# Antibody Fv variants against a PRD domain-containing protein from Avibacterium

Target sequence: MRLQQQLTFLLQRKLIDEEIVQWMLHIRDHLHTQWHADVESPQVFMLFNHFAMALGRIKRGYAAHPLAQEILAEMQSAVVFPQVFQRHIELMQLIPLAIPDSEQTHFMANIYALSLSQPQILD

Starting Fv, numbered sequentially along each chain: VH: EVQLVESGGGLVQPGGSLRLSCAASGFNFDDYAMSWVRQAPGKGLEWVSVIIAYDTTYYADSVKGRFTISRHNSKNTLYLQMNSLRAEDTAVYYCARGWSLMDVWGQGTTVTVSS VL: DIVMTQSPSFLSASVGDRVTITCRASQGINELFLAWYQQKPGKAPKLLIYAASFLQSGVPSRFSGSGSGTEFTLTISSLQPEDFATYYCQQGSFSQPPTFGQGTKLEIK

A model of the two together, with the target as the first chain:
Amino acid sequence: MRLQQQLTFLLQRKLIDEEIVQWMLHIRDHLHTQWHADVESPQVFMLFNHFAMALGRIKRGYAAHPLAQEILAEMQSAVVFPQVFQRHIELMQLIPLAIPDSEQTHFMANIYALSLSQPQILD
Amino acid sequence: EVQLVESGGGLVQPGGSLRLSCAASGFNFDDYAMSWVRQAPGKGLEWVSVIIAYDTTYYADSVKGRFTISRHNSKNTLYLQMNSLRAEDTAVYYCARGWSLMDVWGQGTTVTVSS
Amino acid sequence: DIVMTQSPSFLSASVGDRVTITCRASQGINELFLAWYQQKPGKAPKLLIYAASFLQSGVPSRFSGSGSGTEFTLTISSLQPEDFATYYCQQGSFSQPPTFGQGTKLEIK
Repeated sequence: MRLQQQLTFLLQRKLIDEEIVQWMLHIRDHLHTQWHADVESPQVFMLFNHFAMALGRIKRGYAAHPLAQEILAEMQSAVVFPQVFQRHIELMQLIPLAIPDSEQTHFMANIYALSLSQPQILD
Repeated sequence: EVQLVESGGGLVQPGGSLRLSCAASGFNFDDYAMSWVRQAPGKGLEWVSVIIAYDTTYYADSVKGRFTISRHNSKNTLYLQMNSLRAEDTAVYYCARGWSLMDVWGQGTTVTVSS
Repeated sequence: DIVMTQSPSFLSASVGDRVTITCRASQGINELFLAWYQQKPGKAPKLLIYAASFLQSGVPSRFSGSGSGTEFTLTISSLQPEDFATYYCQQGSFSQPPTFGQGTKLEIK
């Protein structure tokens, strides 16, 4: 419900298109049914807002700068990183776009951040 | 218990067609990208094609326009339609789960293109 | 396409030796999507290492991987007879077509 209002706002501002709205609703359903995420939580809302904005950027031909190498290395050293990486692989398969490497670093960081508040998504 | 089993390989003349199948089991088939990877005799591995969400497909340049990847999610089956076959398409064709990382592989099916 | 070049193409070593195989990318790649595969004669490839350095489940701890940018290594710390195989590196982020190295055939003496 809160996600749909945000996606409508982003759509009206032309920051995303109708295809991205469809993809985001599918990703929400995947997180809910397969990861057992609380998709009404503030953490999932922030993750969805980042993903939607990033997909809009990518469709317009832009890419964010990658996550700082030091932060990436810290994430990779986490005990749960193999599980975070596998979740990232799952999400990439739900998106019918080639995703720049720099954007993928941010997607992984958001999944990692979510796992800290909702560790069941890595079960 | 995750398994991939390829079928449909055989001997075909240049210009001919074959359809490969890959039966998948032990995982939620619709949630994964599925690839074909081939290996010519005595050669290395070459990625051929992938199908991902919304039946979006990507192909190696060497097969674009001749090969079509598809799947039937309710049957857990991946397909590769190969048309206008050439001698250089002779290979073992592997079905693999994944795109960037191929964590499960079938045993392969052999395609021989020869006159 | 990103070309992956392995060295050496052939390697002969004794049981107990430390073996290193190098994979070089034609341009910088995301190391999180650098994988190593083992293929024994007549068998399908098997994933050994993903994200440059993480062991796939069931892979012996004598295998390790490292690297970043354009240069990556697979190391076997103490070679065993069952390690006779061909080894492939592979890059394949969701931004580029996946490509494999040409392979390194390891023979045990």

Every structure and outcome here is a computed prediction, and binding was never measured.

## Near the target's His26, Asp101 and Gln93

Q: VH Tyr54, in CDR-H2, lies against the target's Trp23 and Pro96 and hydrogen-bonds to its His26. What does Y54F do?

A: The change is predicted to be neutral, and the starting design remains the incumbent. Phenylalanine gives up the hydrogen bond but rests against all three target residues. This suggests that the ring matters more here than the hydroxyl.

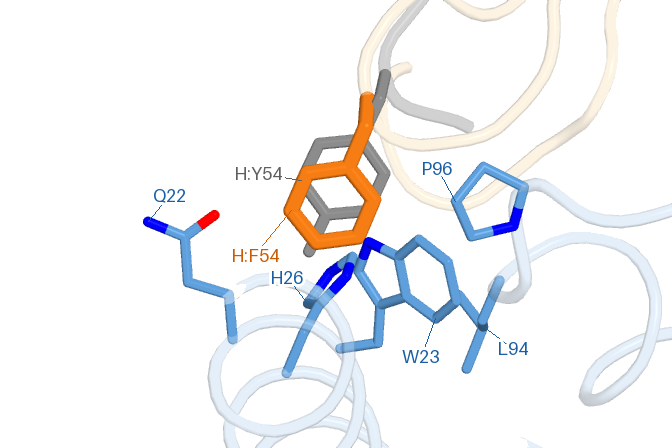
VH Y54F beside the target's Trp23, His26 and Pro96, with the old side chain in gray, the new one in orange and target residues in blue. The close-ups each come from a single predicted structure, whose polar contacts are dashed; the discussion ignores those that don't recur across predictions.

Q: VL Ser93, in CDR-L3, hydrogen-bonds to the target's Asp101. How does S93H fare?

A: It is predicted to destabilize the complex severely and is dropped. The mutant cannot be placed reliably on the target. Histidine can donate a hydrogen bond too, but its ring may be too bulky for a spot where a short hydroxyl side chain reaches the carboxylate.

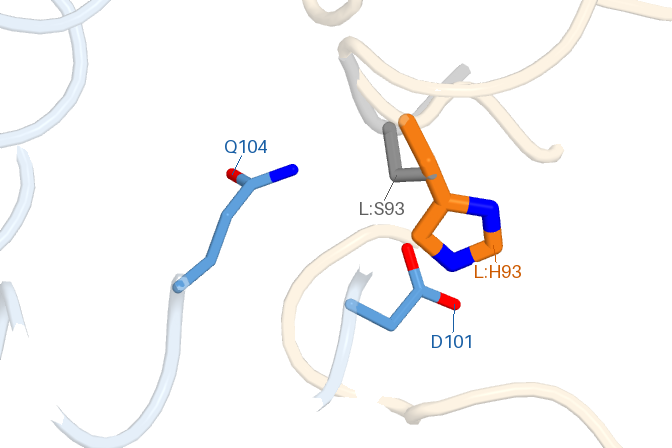
VL S93H with the target's Asp101 and Gln104.

Q: VH Tyr32, in CDR-H1, only grazes the target's Gln93. What follows from Y32R?

A: Predicted affinity rises, and this mutant becomes the incumbent. Arginine is just as marginal a partner for Gln93, but neighboring VH Asp31 gains a hydrogen bond to the target's His26. Meanwhile, VL Phe94 loses its backbone hydrogen bond to the target's Ile99, and VL Ser95 its packing against the target's Pro100. The benefit may be indirect, coming from a shift in how CDR-H1 sits.

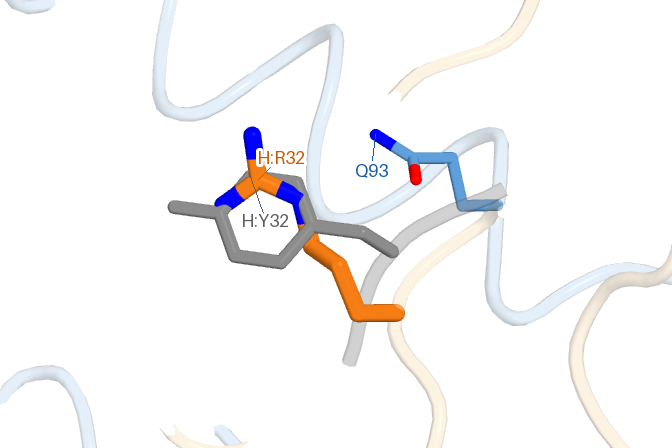
VH Y32R with the target's Gln93.

## The aromatic contacts and CDR-H2

Q: With Y32R in place, VH Tyr54 contacts the target's Trp23, His26 and Pro96, still hydrogen-bonding to His26. What does Y54F do in this setting?

A: It outperforms the incumbent in silico and is carried forward. The ring keeps the same partners, without the hydrogen bond. Perhaps the hydroxyl is less useful once VH Asp31 also engages His26, though the contacts do not settle this. A change's predicted effect can depend on the rest of the design.

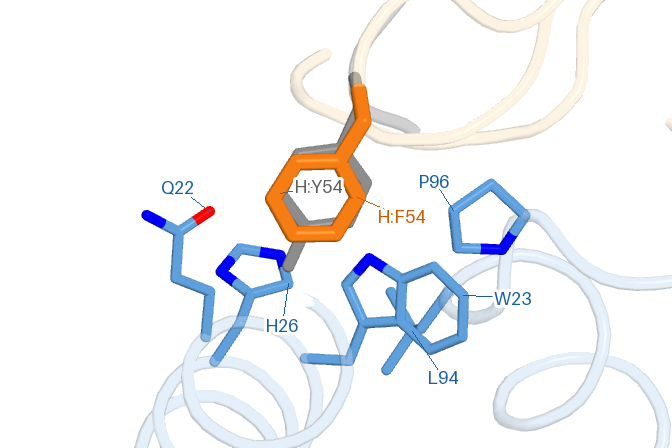
VH Y54F, made alongside Y32R, with the target's Trp23, His26 and Pro96.

Q: VL Phe33, in CDR-L1, meets the target's Phe85, Ile89 and Gln104, while VL Phe54, in CDR-L2, covers the target's Phe81 and Pro82. What happens with VL F33L + F54E?

A: Predicted affinity falls steeply, so the incumbent stays. No dependable binding arrangement emerges. Leucine offers less flat surface than phenylalanine, and glutamate brings a charge to a nonpolar patch. Either could be responsible, since they were only tried together.

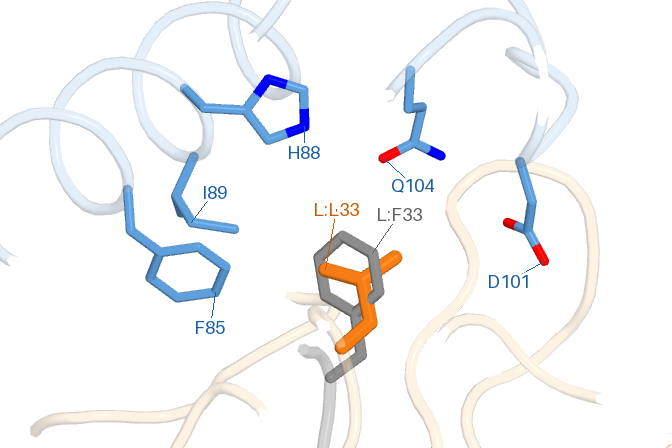
VL F33L with the target's Phe85, Ile89 and Gln104.

Q: VH Phe54 rests against the target's Trp23, His26 and Pro96. What is the effect of F54R?

A: The change is predicted to be strongly deleterious and is discarded. The modelled complex is too uncertain to show contacts. A flexible, charged side chain is probably a poor substitute for an aromatic ring among these three cyclic side chains.

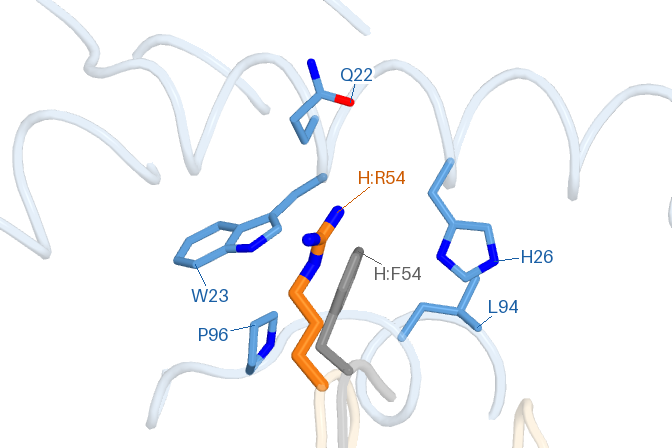
VH F54R with the target's Trp23, His26 and Pro96.

Q: And VH F54G, which removes the side chain facing those same target residues?

A: This mutant underperforms by a wide margin in silico, again without a trustworthy placement, and VH Phe54 is retained. Glycine would leave the patch uncovered and may loosen the loop. Together, the four residues tried here point to a need for an aromatic ring.

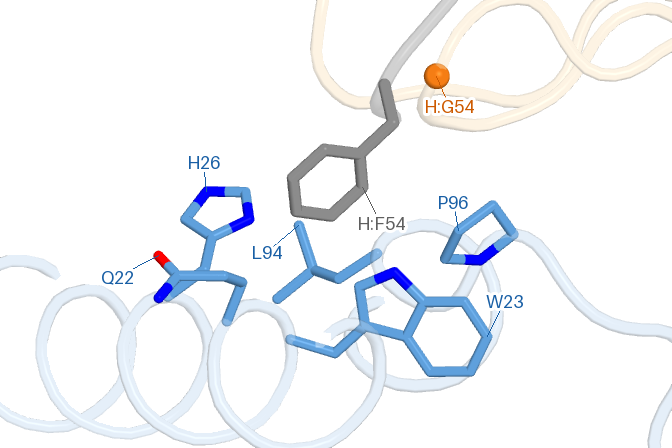
VH F54G with the target's Trp23, His26 and Pro96.

Q: VH Ala53, in CDR-H2, touches the target's Leu94 and forms a backbone-to-backbone hydrogen bond with its Gln93. What comes of A53L?

A: A large drop in predicted affinity rules it out. The prediction offers no reliable geometry for the complex. With the two backbones so close, there is probably room for a methyl group but not for leucine's branched chain.

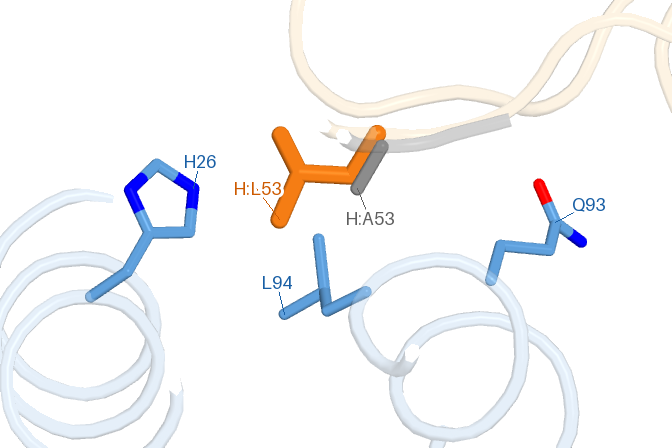
VH A53L with the target's His26, Gln93 and Leu94.

## Along the target from Gln86 to Asp101

Q: VH Tyr58, in CDR-H2, brushes the target's Pro96, and VH Leu101, in CDR-H3, brushes the target's Gln86. How does VH Y58I + L101F compare?

A: The pair is predicted to destabilize the complex, and neither change is kept. VH Ile58 has no consistent contact with the target, while VH Phe101 settles against the target's Ile89. Framework residue VL Tyr50 gains packing and a hydrogen bond with the target's Gln86. These added contacts do not explain the decline, which cannot be assigned to either change alone.

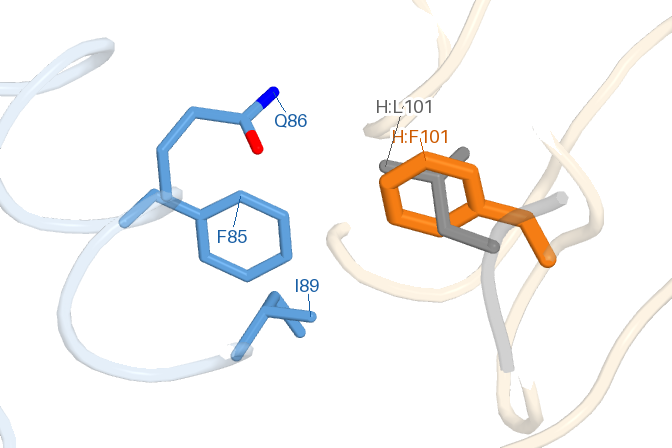
VH L101F with the target's Phe85, Gln86 and Ile89.

Q: VH Ala33, in CDR-H1, lies against the target's Gln93 and hydrogen-bonds to it through the backbone. VL Ser95, in CDR-L3, now only skims the target's Ala98. What does VH A33G + VL S95T give?

A: The combination is predicted to be beneficial and becomes the incumbent. VH Gly33 keeps the backbone bond but not the packing, and VL Thr95 lightly contacts the target's Ile99, Pro100 and Asp101. VH Ile52 loses its contact with the target's Pro96. Glycine may ease the fit around Gln93, or threonine may suit the target's loop better; their contributions cannot be separated.

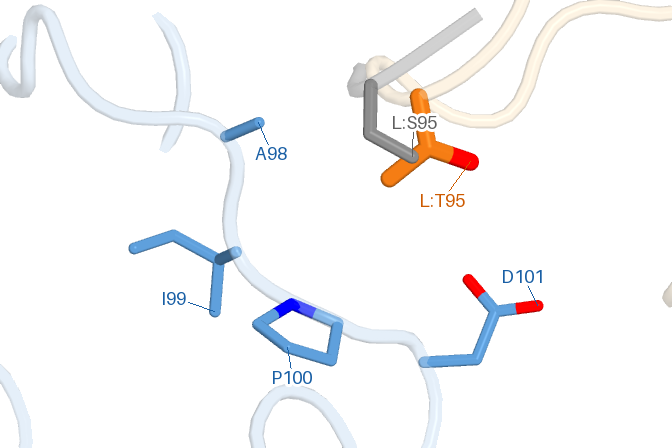
VL S95T with the target's Ala98, Ile99, Pro100 and Asp101.

Q: VL Thr95 sits at the edge of the target's Ile99, Pro100 and Asp101. What does T95M do?

A: It is predicted to be highly deleterious, so threonine stays. Yet methionine makes fuller contact with Ile99 and Pro100, and VH Phe54 picks up the target's Gln22. The contacts leave the loss unexplained, although a long side chain might disturb how CDR-L3 sits where serine and threonine fit.

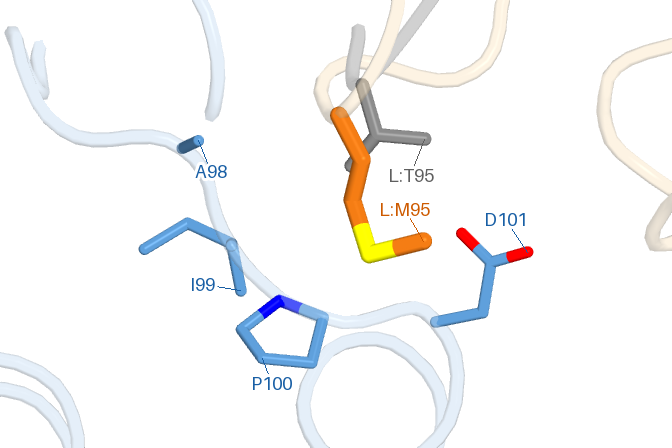
VL T95M with the target's Ile99, Pro100 and Asp101.

## Around the target's Ile89 and Gln93

Q: VH Ile52, in CDR-H2, now leans on the target's Gln93. What is the result of I52V?

A: The mutant underperforms in silico and is set aside. Valine, one carbon smaller, makes only faint contact with Gln93. Isoleucine's extra reach probably helps enclose that residue.

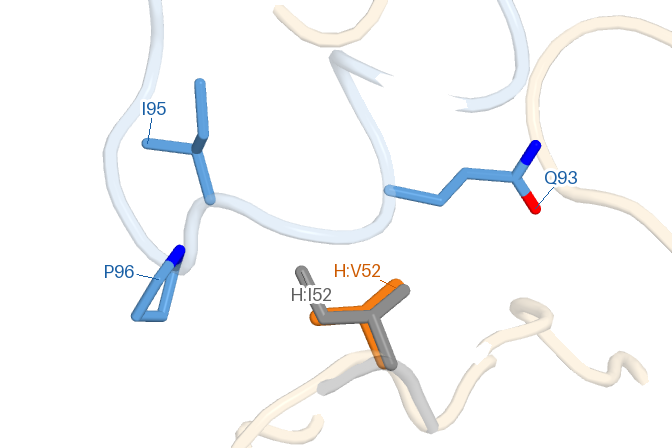
VH I52V with the target's Gln93, Ile95 and Pro96.

Q: VL Phe94, in CDR-L3, nestles against the target's Ile89 and Met92. How does F94V turn out?

A: Predicted affinity falls sharply, and the incumbent stands. Valine loses those partners and only grazes the target's Ala98, Ile99 and Gln104. VH Ile52 regains the target's Pro96, but VH Asp31 loses the target's His26 and Leu94, and VL Phe33 loses the target's Phe85. Effects in both chains suggest that the large ring helps seat the whole Fv.

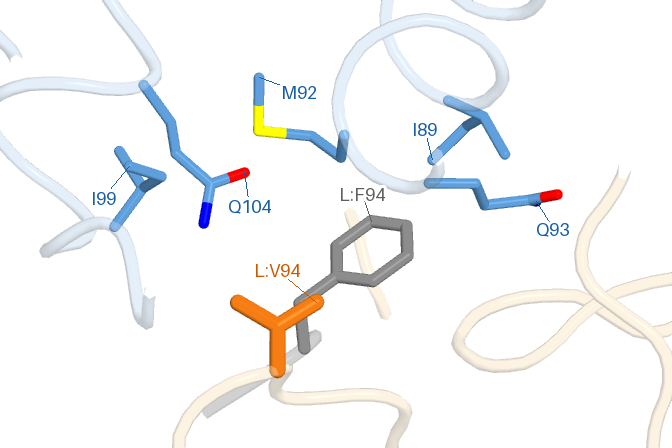
VL F94V with the target's Ile89, Met92, Ile99 and Gln104.

Q: VH Gly98, in CDR-H3, has only slight contact with the target's Gln93. What does G98N do?

A: It is predicted to stabilize the complex and is adopted. Asparagine lies against Gln93 and hydrogen-bonds to it, as amide side chains readily do with each other. The backbone of VH Trp99 also bonds to Gln93, while that of VH Gly33 no longer does. VL Phe94 gains contact with Gln93, and VH Leu101 with the target's Phe85. The new side chain likely fills an unused space with a matching polar group.

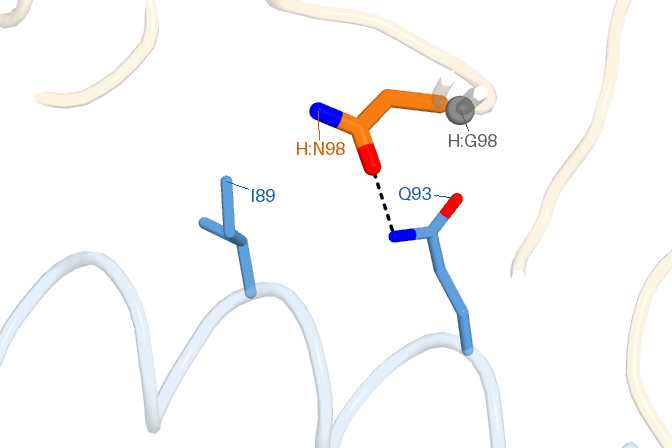
VH G98N with the target's Ile89 and Gln93.

## The whole interface

The best design carries VH Y32R + A33G + Y54F + G98N and VL S95T. It far outperforms the starting Fv in silico, with a confidently predicted interface.

Its sequence: VH: EVQLVESGGGLVQPGGSLRLSCAASGFNFDDRGMSWVRQAPGKGLEWVSVIIAFDTTYYADSVKGRFTISRHNSKNTLYLQMNSLRAEDTAVYYCARNWSLMDVWGQGTTVTVSS VL: DIVMTQSPSFLSASVGDRVTITCRASQGINELFLAWYQQKPGKAPKLLIYAASFLQSGVPSRFSGSGSGTEFTLTISSLQPEDFATYYCQQGSFTQPPTFGQGTKLEIK

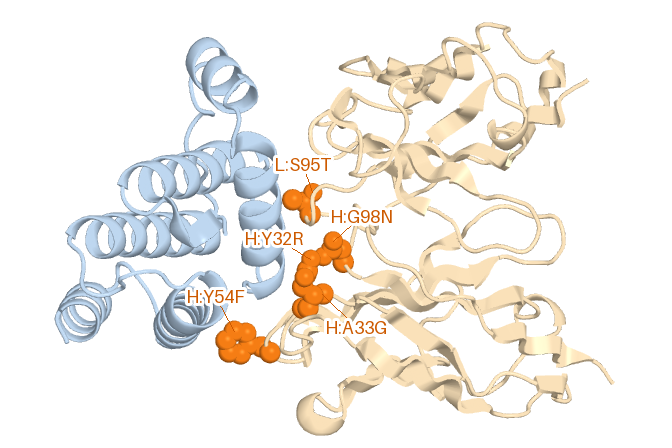
The final complex, with the target in pale blue, the binder in pale orange and side chains that differ from the start as orange spheres.

The predictions favor enclosing the target's Gln93 with an amide at VH 98, isoleucine at VH 52 and backbone hydrogen bonds from VH Ala53 and Trp99. They also favor aromatic rings at VH 54, against the target's Trp23, His26 and Pro96, and at VL 94, against its Ile89 and Met92. VL Phe33 and Phe54, over the target's Phe81, Pro82 and Phe85, appear worth keeping, though they were only changed together. Arginine at VH 32 is preferred to tyrosine, perhaps by helping VH Asp31 reach the target's His26.

Small side chains are favored in close quarters: alanine at VH 53, serine at VL 93 for the target's Asp101, and threonine or serine at VL 95. The predictions argue against adding bulk at those positions, and against trading the central rings for smaller or charged side chains.